# Side-chain changes in a minibinder against a jacalin-type lectin domain

The surface covered by the binder consisted mostly of loops, with a few strand residues, and mixed aromatic and charged side chains with glycine backbone. It belonged to a jacalin-type lectin domain-containing protein from Caryophyllales. All structures and binding outcomes described here were computed, and none was measured.

Target sequence: MEIPTDAVNYGPYGSSKETNWSVELGRCEYIKEVLVNHGWIVDGIGFVIADASGLPCPAKWFGGRGGDASRITMRSNEYITRISGKYGRYAHARSEITIGSLRIHTNLWPSGYGPYGEVKLVDNIQSFSTPLQTSDTVVKLYGTYHAYLGSIGIHVRK

Starting binder, a helical design of 85 residues: QEENLTEEERRRRRRRKKFDAVAEAFHDTLEAYKNGDGGEGALAALAALVLQAFKMLPEFKPDDDYEGQSRKLDFMSETLKELLQ

Computed backbone of the complex, before any changes:
Amino acid sequence: MEIPTDAVNYGPYGSSKETNWSVELGRCEYIKEVLVNHGWIVDGIGFVIADASGLPCPAKWFGGRGGDASRITMRSNEYITRISGKYGRYAHARSEITIGSLRIHTNLWPSGYGPYGEVKLVDNIQSFSTPLQTSDTVVKLYGTYHAYLGSIGIHVRK
Amino acid sequence: QEENLTEEERRRRRRRKKFDAVAEAFHDTLEAYKNGDGGEGALAALAALVLQAFKMLPEFKPDDDYEGQSRKLDFMSETLKELLQ
């Protein structure tokens, strides 16, 4: 039986430009790794998806490759539950809205991995934090990128 | 030997850190200048920082985020040009 599409959308947070990236988990798919490049802001984000066989696909990457690289390797019973962070106008992106910091929260690390990004040289800073709901599981991430990560949003299913 | 940084990767990280320090100094000096805290010397300091960043940029390769450092230098250069007009 297919689970009804009852996902709740949070976001996108950051740039209001039209969505140009997404990762949606199909049946029996899960995120094995989250990759984040970051420095003064969040340069880019990537995902390694695996299916029930456990065979990962090559990483899907959105944004730039600058900064320092960080990796979250999901444990077998670990999944993303919510995201939090900050965004604003980044001087080195000609004041385009950019994700300045990001935390990835999971059931096993509820305080969140990160933060990634130092929020330096970012104006008009706005904070975001998606609600924590009982048994929430992120099934889609999406957003906008330019030279850096511009926005991020999630779809959550119970 | 899980995450074994090569000597080259360590050099790349140091290089990025040094460049970022120059960019940060430029922004601090610019902020002081805009607030009236820097005298005639502030423009000279800004110019020196742009020159320093310009001399450092060729040490970056495309896979070592040359484009990112170039964006920082472009911002600094354009800002200085506007101040000197």

Each round made changes to the reference, meaning the best design up to that point. Residues belong to the binder unless identified as the target's.

## Round 1: Phe75 to His

With Phe75 to His, the predicted interface was worse than that of the reference, here the starting design. Neither binder could be placed reliably on the target, so contacts could not explain this helix 3 change. It was dropped.

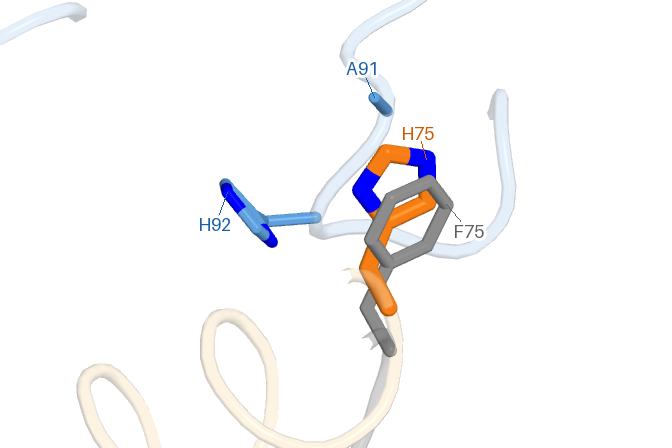
Phe75 to His near target Ala91 and His92, with the old side chain in gray, the new one in orange and target residues in blue. Each close-up shows one of several predicted models, with close polar atoms joined by dashes; only those that persist from model to model count as bonds in the text.

## Round 2: His27 to Phe and Asp65 to His

With His27 to Phe and Asp65 to His, the modelled association seemed to deteriorate. The pair made helix 1 more hydrophobic and removed a negative charge from helix 3, but without a dependable pose neither could be blamed. Both were discarded.

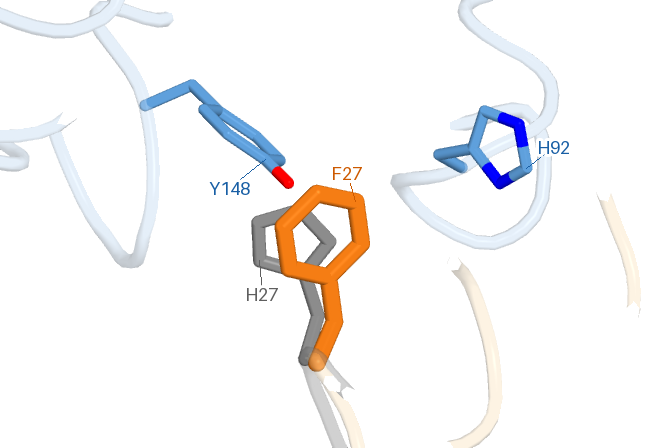
His27 to Phe near target His92 and Tyr148, with the old binder laid onto the new pose.

## Round 3: Lys72 to Thr

According to the model, Lys72 to Thr likely diminished binding. A long, positive side chain in helix 3 became short and branched, but the binder's placement remained too uncertain to show why that mattered. Lys72 stayed.

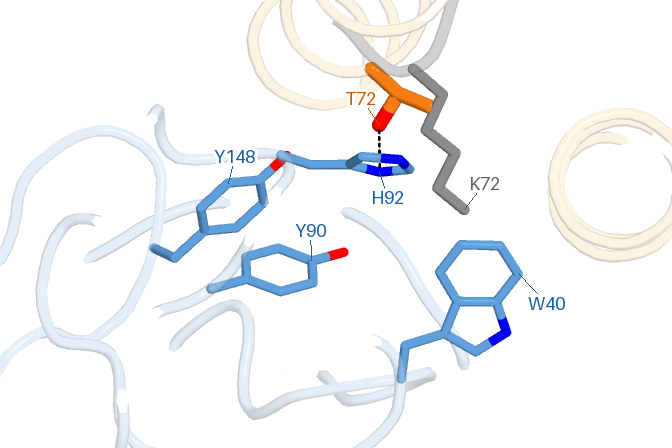
Lys72 to Thr beside target Trp40, Tyr90, His92 and Tyr148.

## Round 4: Ala25 to Lys and Thr29 to Val

Compared with the reference, the binder carrying Ala25 to Lys and Thr29 to Val showed a gain in predicted affinity. It now took up a defined position, although neither helix 1 residue touched the target consistently. The benefit may have been indirect, through the binder's own fold, and could not be assigned to either change. Both entered the reference.

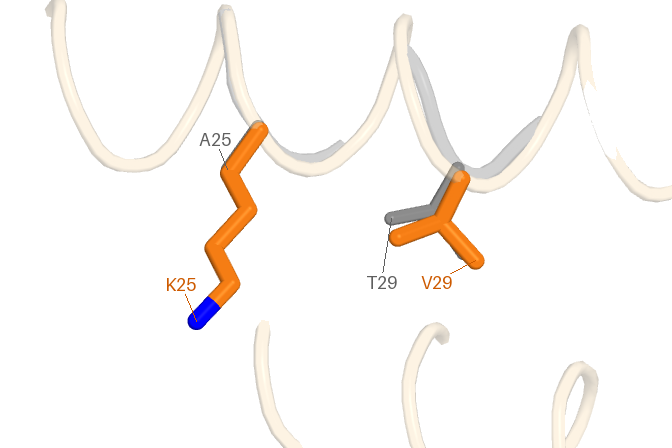
Ala25 to Lys and Thr29 to Val, with no target residue near enough to draw.

## Round 5: Gln1 to Ser and Phe19 to Gln

The computed effect of Gln1 to Ser and Phe19 to Gln was a large reduction in binding. Neither the terminal Gln1 nor Phe19 in helix 1 had made a lasting target contact, yet the pose became uncertain. Losing a hydrophobic ring might have loosened the fold, but the contacts gave no answer. The pair was rejected.

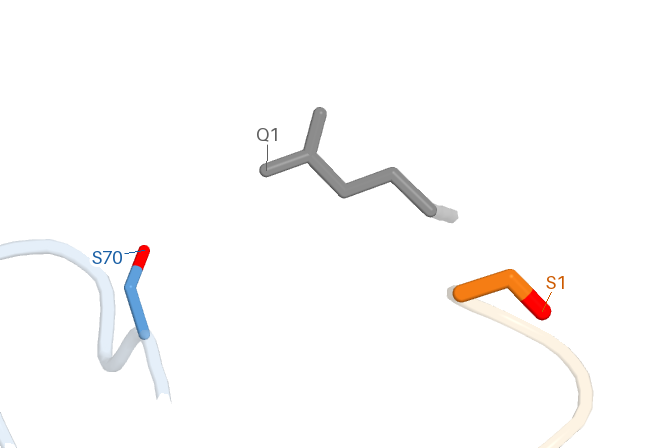
Gln1 to Ser near target Ser70.

## Round 6: Arg13 to Lys

Arg13 to Lys gave a predicted interface about as good as that of the reference. Both side chains reached from helix 1 to rest against target Asp68 and form a salt bridge, suggesting that either positive group could serve. Arg13 was retained.

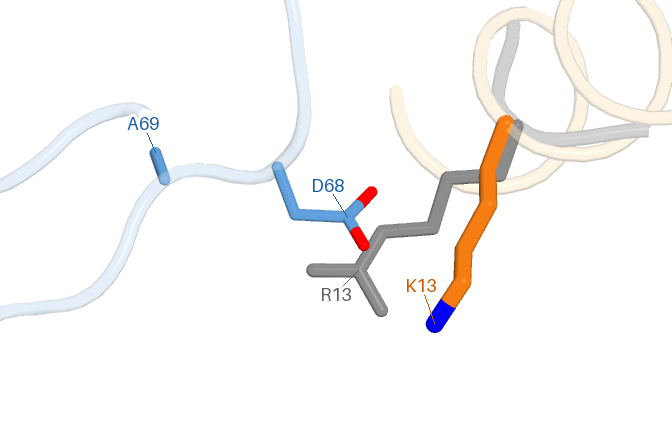
Arg13 to Lys beside target Asp68 and Ala69.

## Round 7: Ala23 to Val

With Ala23 to Val, the modelled association seemed to improve greatly. Alanine in helix 1 had only grazed target Trp40, whereas valine packed against it. The two extra methyl groups probably filled a gap and buried more of the indole ring. This design became the reference.

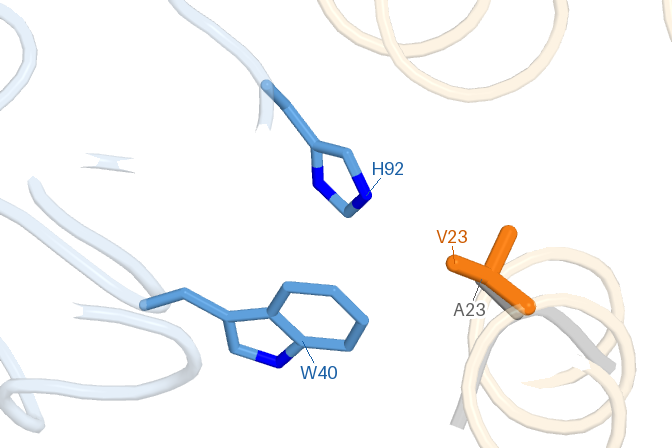
Ala23 to Val beside target Trp40 and His92.

## Round 8: Val23 to Ser and Glu24 to Pro

The model indicated that Val23 to Ser with Glu24 to Pro likely weakened binding severely. Both original residues had lain against target Trp40, and Glu24 had also touched and formed a salt bridge with target Lys120. The variant had no reliable placement. Serine offers little nonpolar surface, while proline lacks the charge and could distort helix 1, so either might have contributed. Neither was kept.

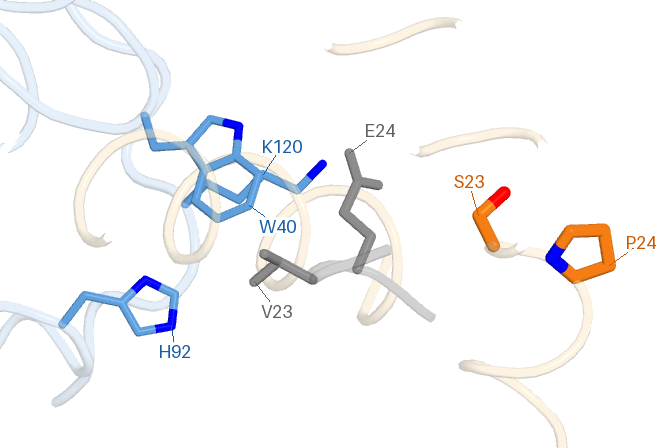
Val23 to Ser and Glu24 to Pro near target Trp40, His92 and Lys120, with the variant laid onto the earlier pose.

## Round 9: Asp20 to Asn and Leu51 to Ala

Relative to the reference, the binder with Asp20 to Asn and Leu51 to Ala showed a large loss of predicted affinity. Position 20 in helix 1 still met target Trp40, and position 51 in helix 2 had no persistent target contact in either form.

Elsewhere, Arg12 and Asp65 lost hydrogen bonds to the backbone of target Gly67, and Asp64 left target Arg65. Asp65 now sat against target Gly66, close to the like charge of target Asp43. Shortening Leu51 may have shifted the helices, though the missing charge at position 20 could also have mattered. Both changes were dropped.

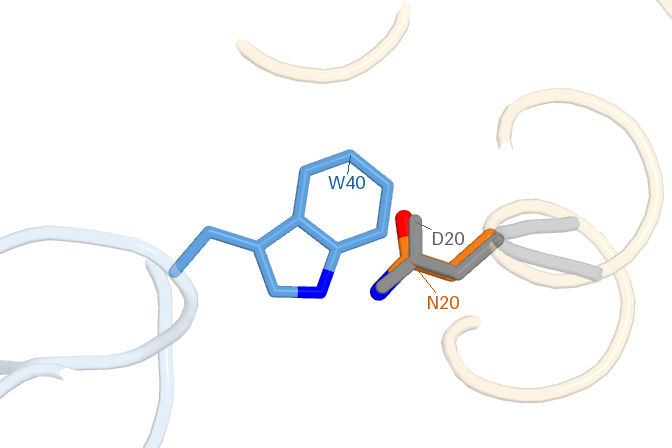
Asp20 to Asn beside target Trp40.

## Round 10: Glu24 to Asn

Judged against the reference, Glu24 to Asn brought a sharp reduction in computed binding. Asparagine still touched target Trp40 but lost the packing and salt bridge with target Lys120. Along helix 1, Arg12 lost its hydrogen bond to target Gly67, Arg13 its packing against target Asp68, and His27 its packing against target His92. Glutamate's reach and charge apparently helped seat the whole helix, and Glu24 stayed.

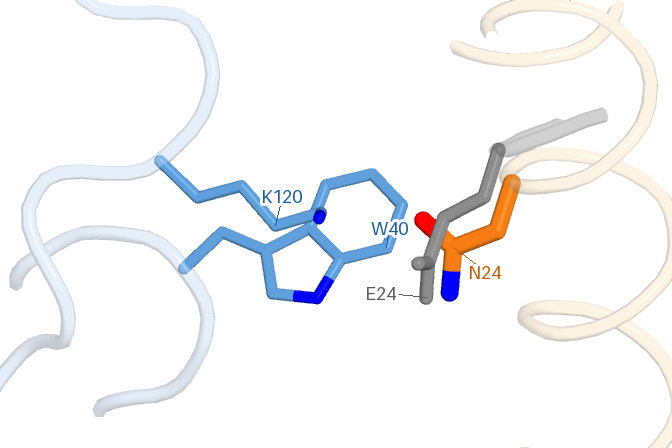
Glu24 to Asn near target Trp40 and Lys120.

## Round 11: Phe75 to Tyr and Glu78 to Gln

For Phe75 to Tyr with Glu78 to Gln, the predicted interface was far worse than that of the reference. Tyrosine kept the helix 3 contacts with target Ala91 and His92, but neutral glutamine gave up the salt bridge to target Arg94. That loss was a plausible cause, although a cost from the added hydroxyl could not be excluded. The reference was unchanged.

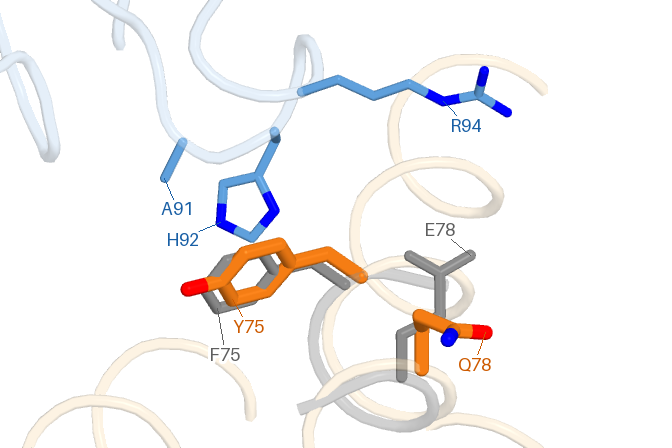
Phe75 to Tyr and Glu78 to Gln near target Ala91, His92 and Arg94.

## Round 12: Asp64 to Gln

With Asp64 to Gln, the modelled association seemed to hold. This loop residue stayed against target Arg65 and added a hydrogen bond to its backbone. The new bond may have merely offset the removal of a negative charge near the arginine. The change was not carried forward.

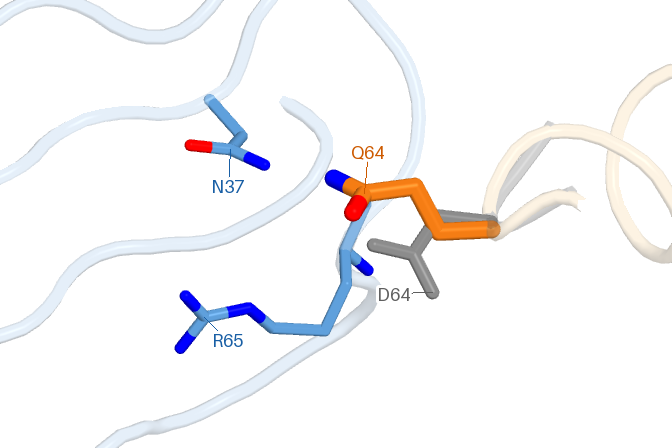
Asp64 to Gln near target Asn37 and Arg65.

## Round 13: Arg13 to Lys

In the model, Arg13 to Lys, now tried with Val23 present, likely had little effect on binding. This time lysine only brushed target Asp68, without arginine's salt bridge. That bridge therefore appeared dispensable, perhaps because Arg16 also paired with target Asp68. The reference kept arginine.

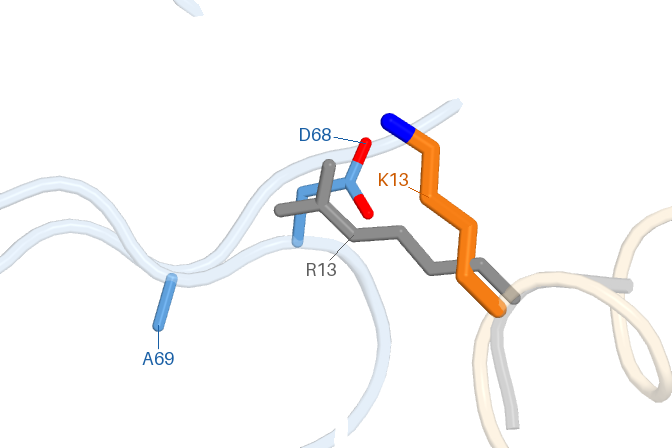
Arg13 to Lys near target Asp68 and Ala69.

## Round 14: Lys72 to Ile and Phe75 to Tyr

Compared with the reference, the binder bearing Lys72 to Ile and Phe75 to Tyr showed a steep fall in predicted affinity. Lys72 had lain against target Trp40 and His92, and Phe75 against target Ala91 and His92, but the variant could not be positioned with confidence. Branched isoleucine may fit those rings less well than flexible lysine, though its effect was not separated from tyrosine's. Both were discarded.

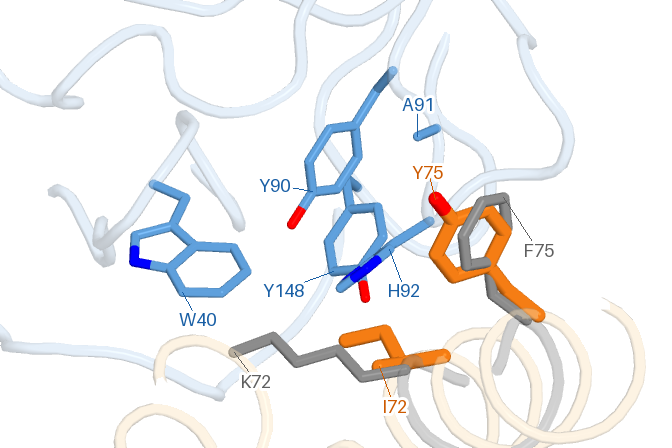
Lys72 to Ile and Phe75 to Tyr among target Trp40, Tyr90, Ala91, His92 and Tyr148.

## Round 15: Glu78 to Ile

The effect of Glu78 to Ile was a large reduction in computed binding. The salt bridge to target Arg94 disappeared, as did the packing of His27 against target His92 and of Asp64 against target Arg65. Asp65 traded its hydrogen bond to target Gly67 for a place against target Gly66, near the negative target Asp43. This single change suggested that the bridge steadied the wider interface, consistent with round 11. Glu78 stayed.

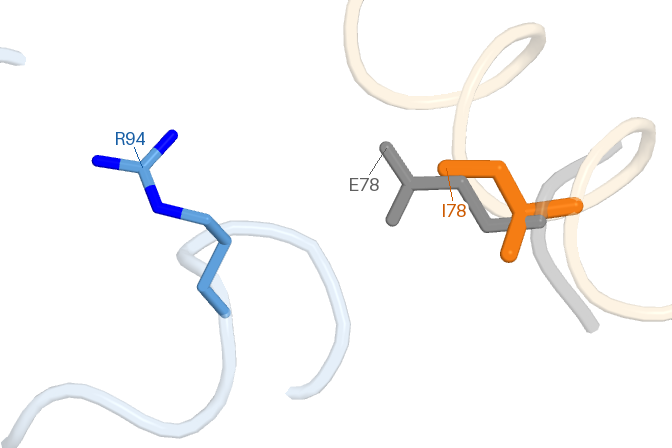
Glu78 to Ile near target Arg94.

## Round 16: Arg16 to Lys and Asp65 to Asn

Arg16 to Lys with Asp65 to Asn gave a much poorer predicted interface than the reference. Both original residues had hydrogen-bonded to the backbone of target Gly67, and Arg16 had also packed there and formed a salt bridge with target Asp68. The variant lacked a dependable pose. Backbone bonds demand precise geometry, which even these conservative changes may have upset. Neither was adopted.

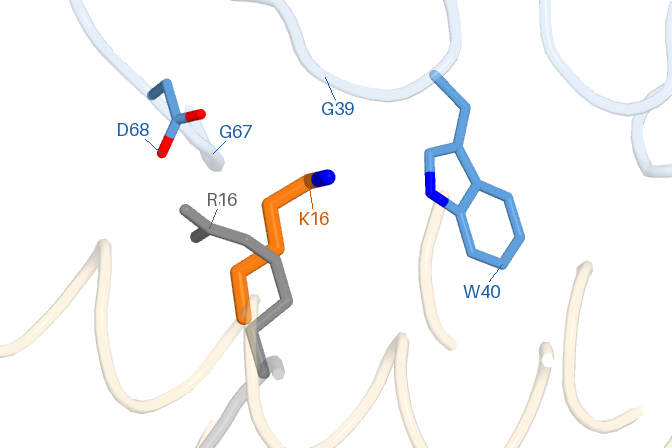
Arg16 to Lys near target Gly39, Trp40, Gly67 and Asp68.

## Round 17: Arg13 to Glu and Phe75 to Gly

With Arg13 to Glu and Phe75 to Gly, the modelled association seemed to deteriorate badly, and the binder's position became uncertain. Glutamate could repel target Asp68, which arginine had paired with. Glycine removed the ring that had covered target Ala91 and His92 and could also destabilize helix 3. Either might explain the result, and both were rejected.

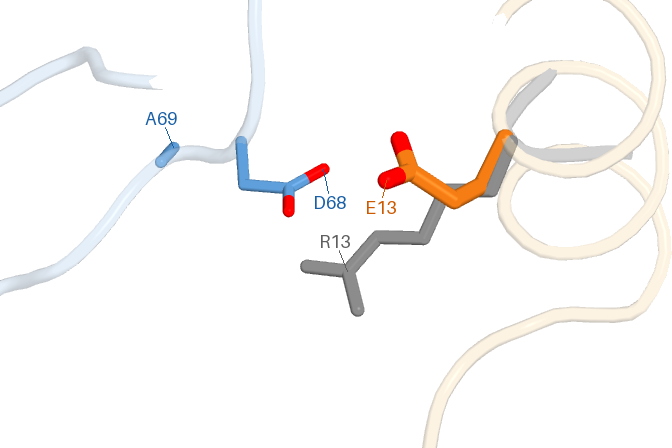
Arg13 to Glu near target Asp68 and Ala69, with the variant laid onto the earlier pose.

## The final design and what the target favored

The best design came from round 7 and carried Ala23 to Val, Ala25 to Lys and Thr29 to Val. It was predicted to bind far better than the start, with a confidently modelled interface.

Final sequence: QEENLTEEERRRRRRRKKFDAVVEKFHDVLEAYKNGDGGEGALAALAALVLQAFKMLPEFKPDDDYEGQSRKLDFMSETLKELLQ

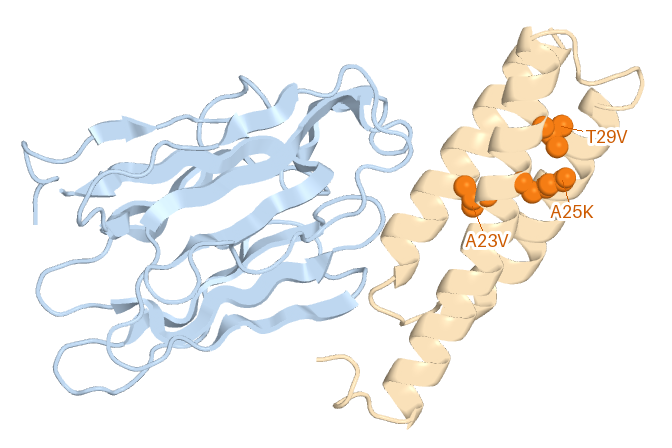
The whole final complex, with the target in pale blue, the binder in pale orange and side chains that differ from the start as orange spheres.

The predictions favored close packing around target Trp40, supplied by Asp20, Val23, Glu24 and Lys72, with valine clearly preferred over alanine at position 23. Nearby, His27, Lys72 and Phe75 met target His92, and Arg71 rested on target Ala147 and Tyr148. Every variant replacing Lys72 or Phe75 fared worse, though most carried a second change.

They also favored glutamates at positions 24 and 78, facing target Lys120 and Arg94, each supported by a single change. Opposite target Asp68, position 13 accepted arginine or lysine. Arg12, Arg16 and Asp65 held the backbone of target Gly67, and the last two were best left alone, at least as a pair.

The predictions argued against neutralizing either glutamate and, less directly, against proline or glycine in the contacting helices or an acid near target Asp68. They also supported keeping Lys25 and Val29 together and treating Phe19 and Leu51 cautiously, since residues without steady target contacts may still shape the binding surface.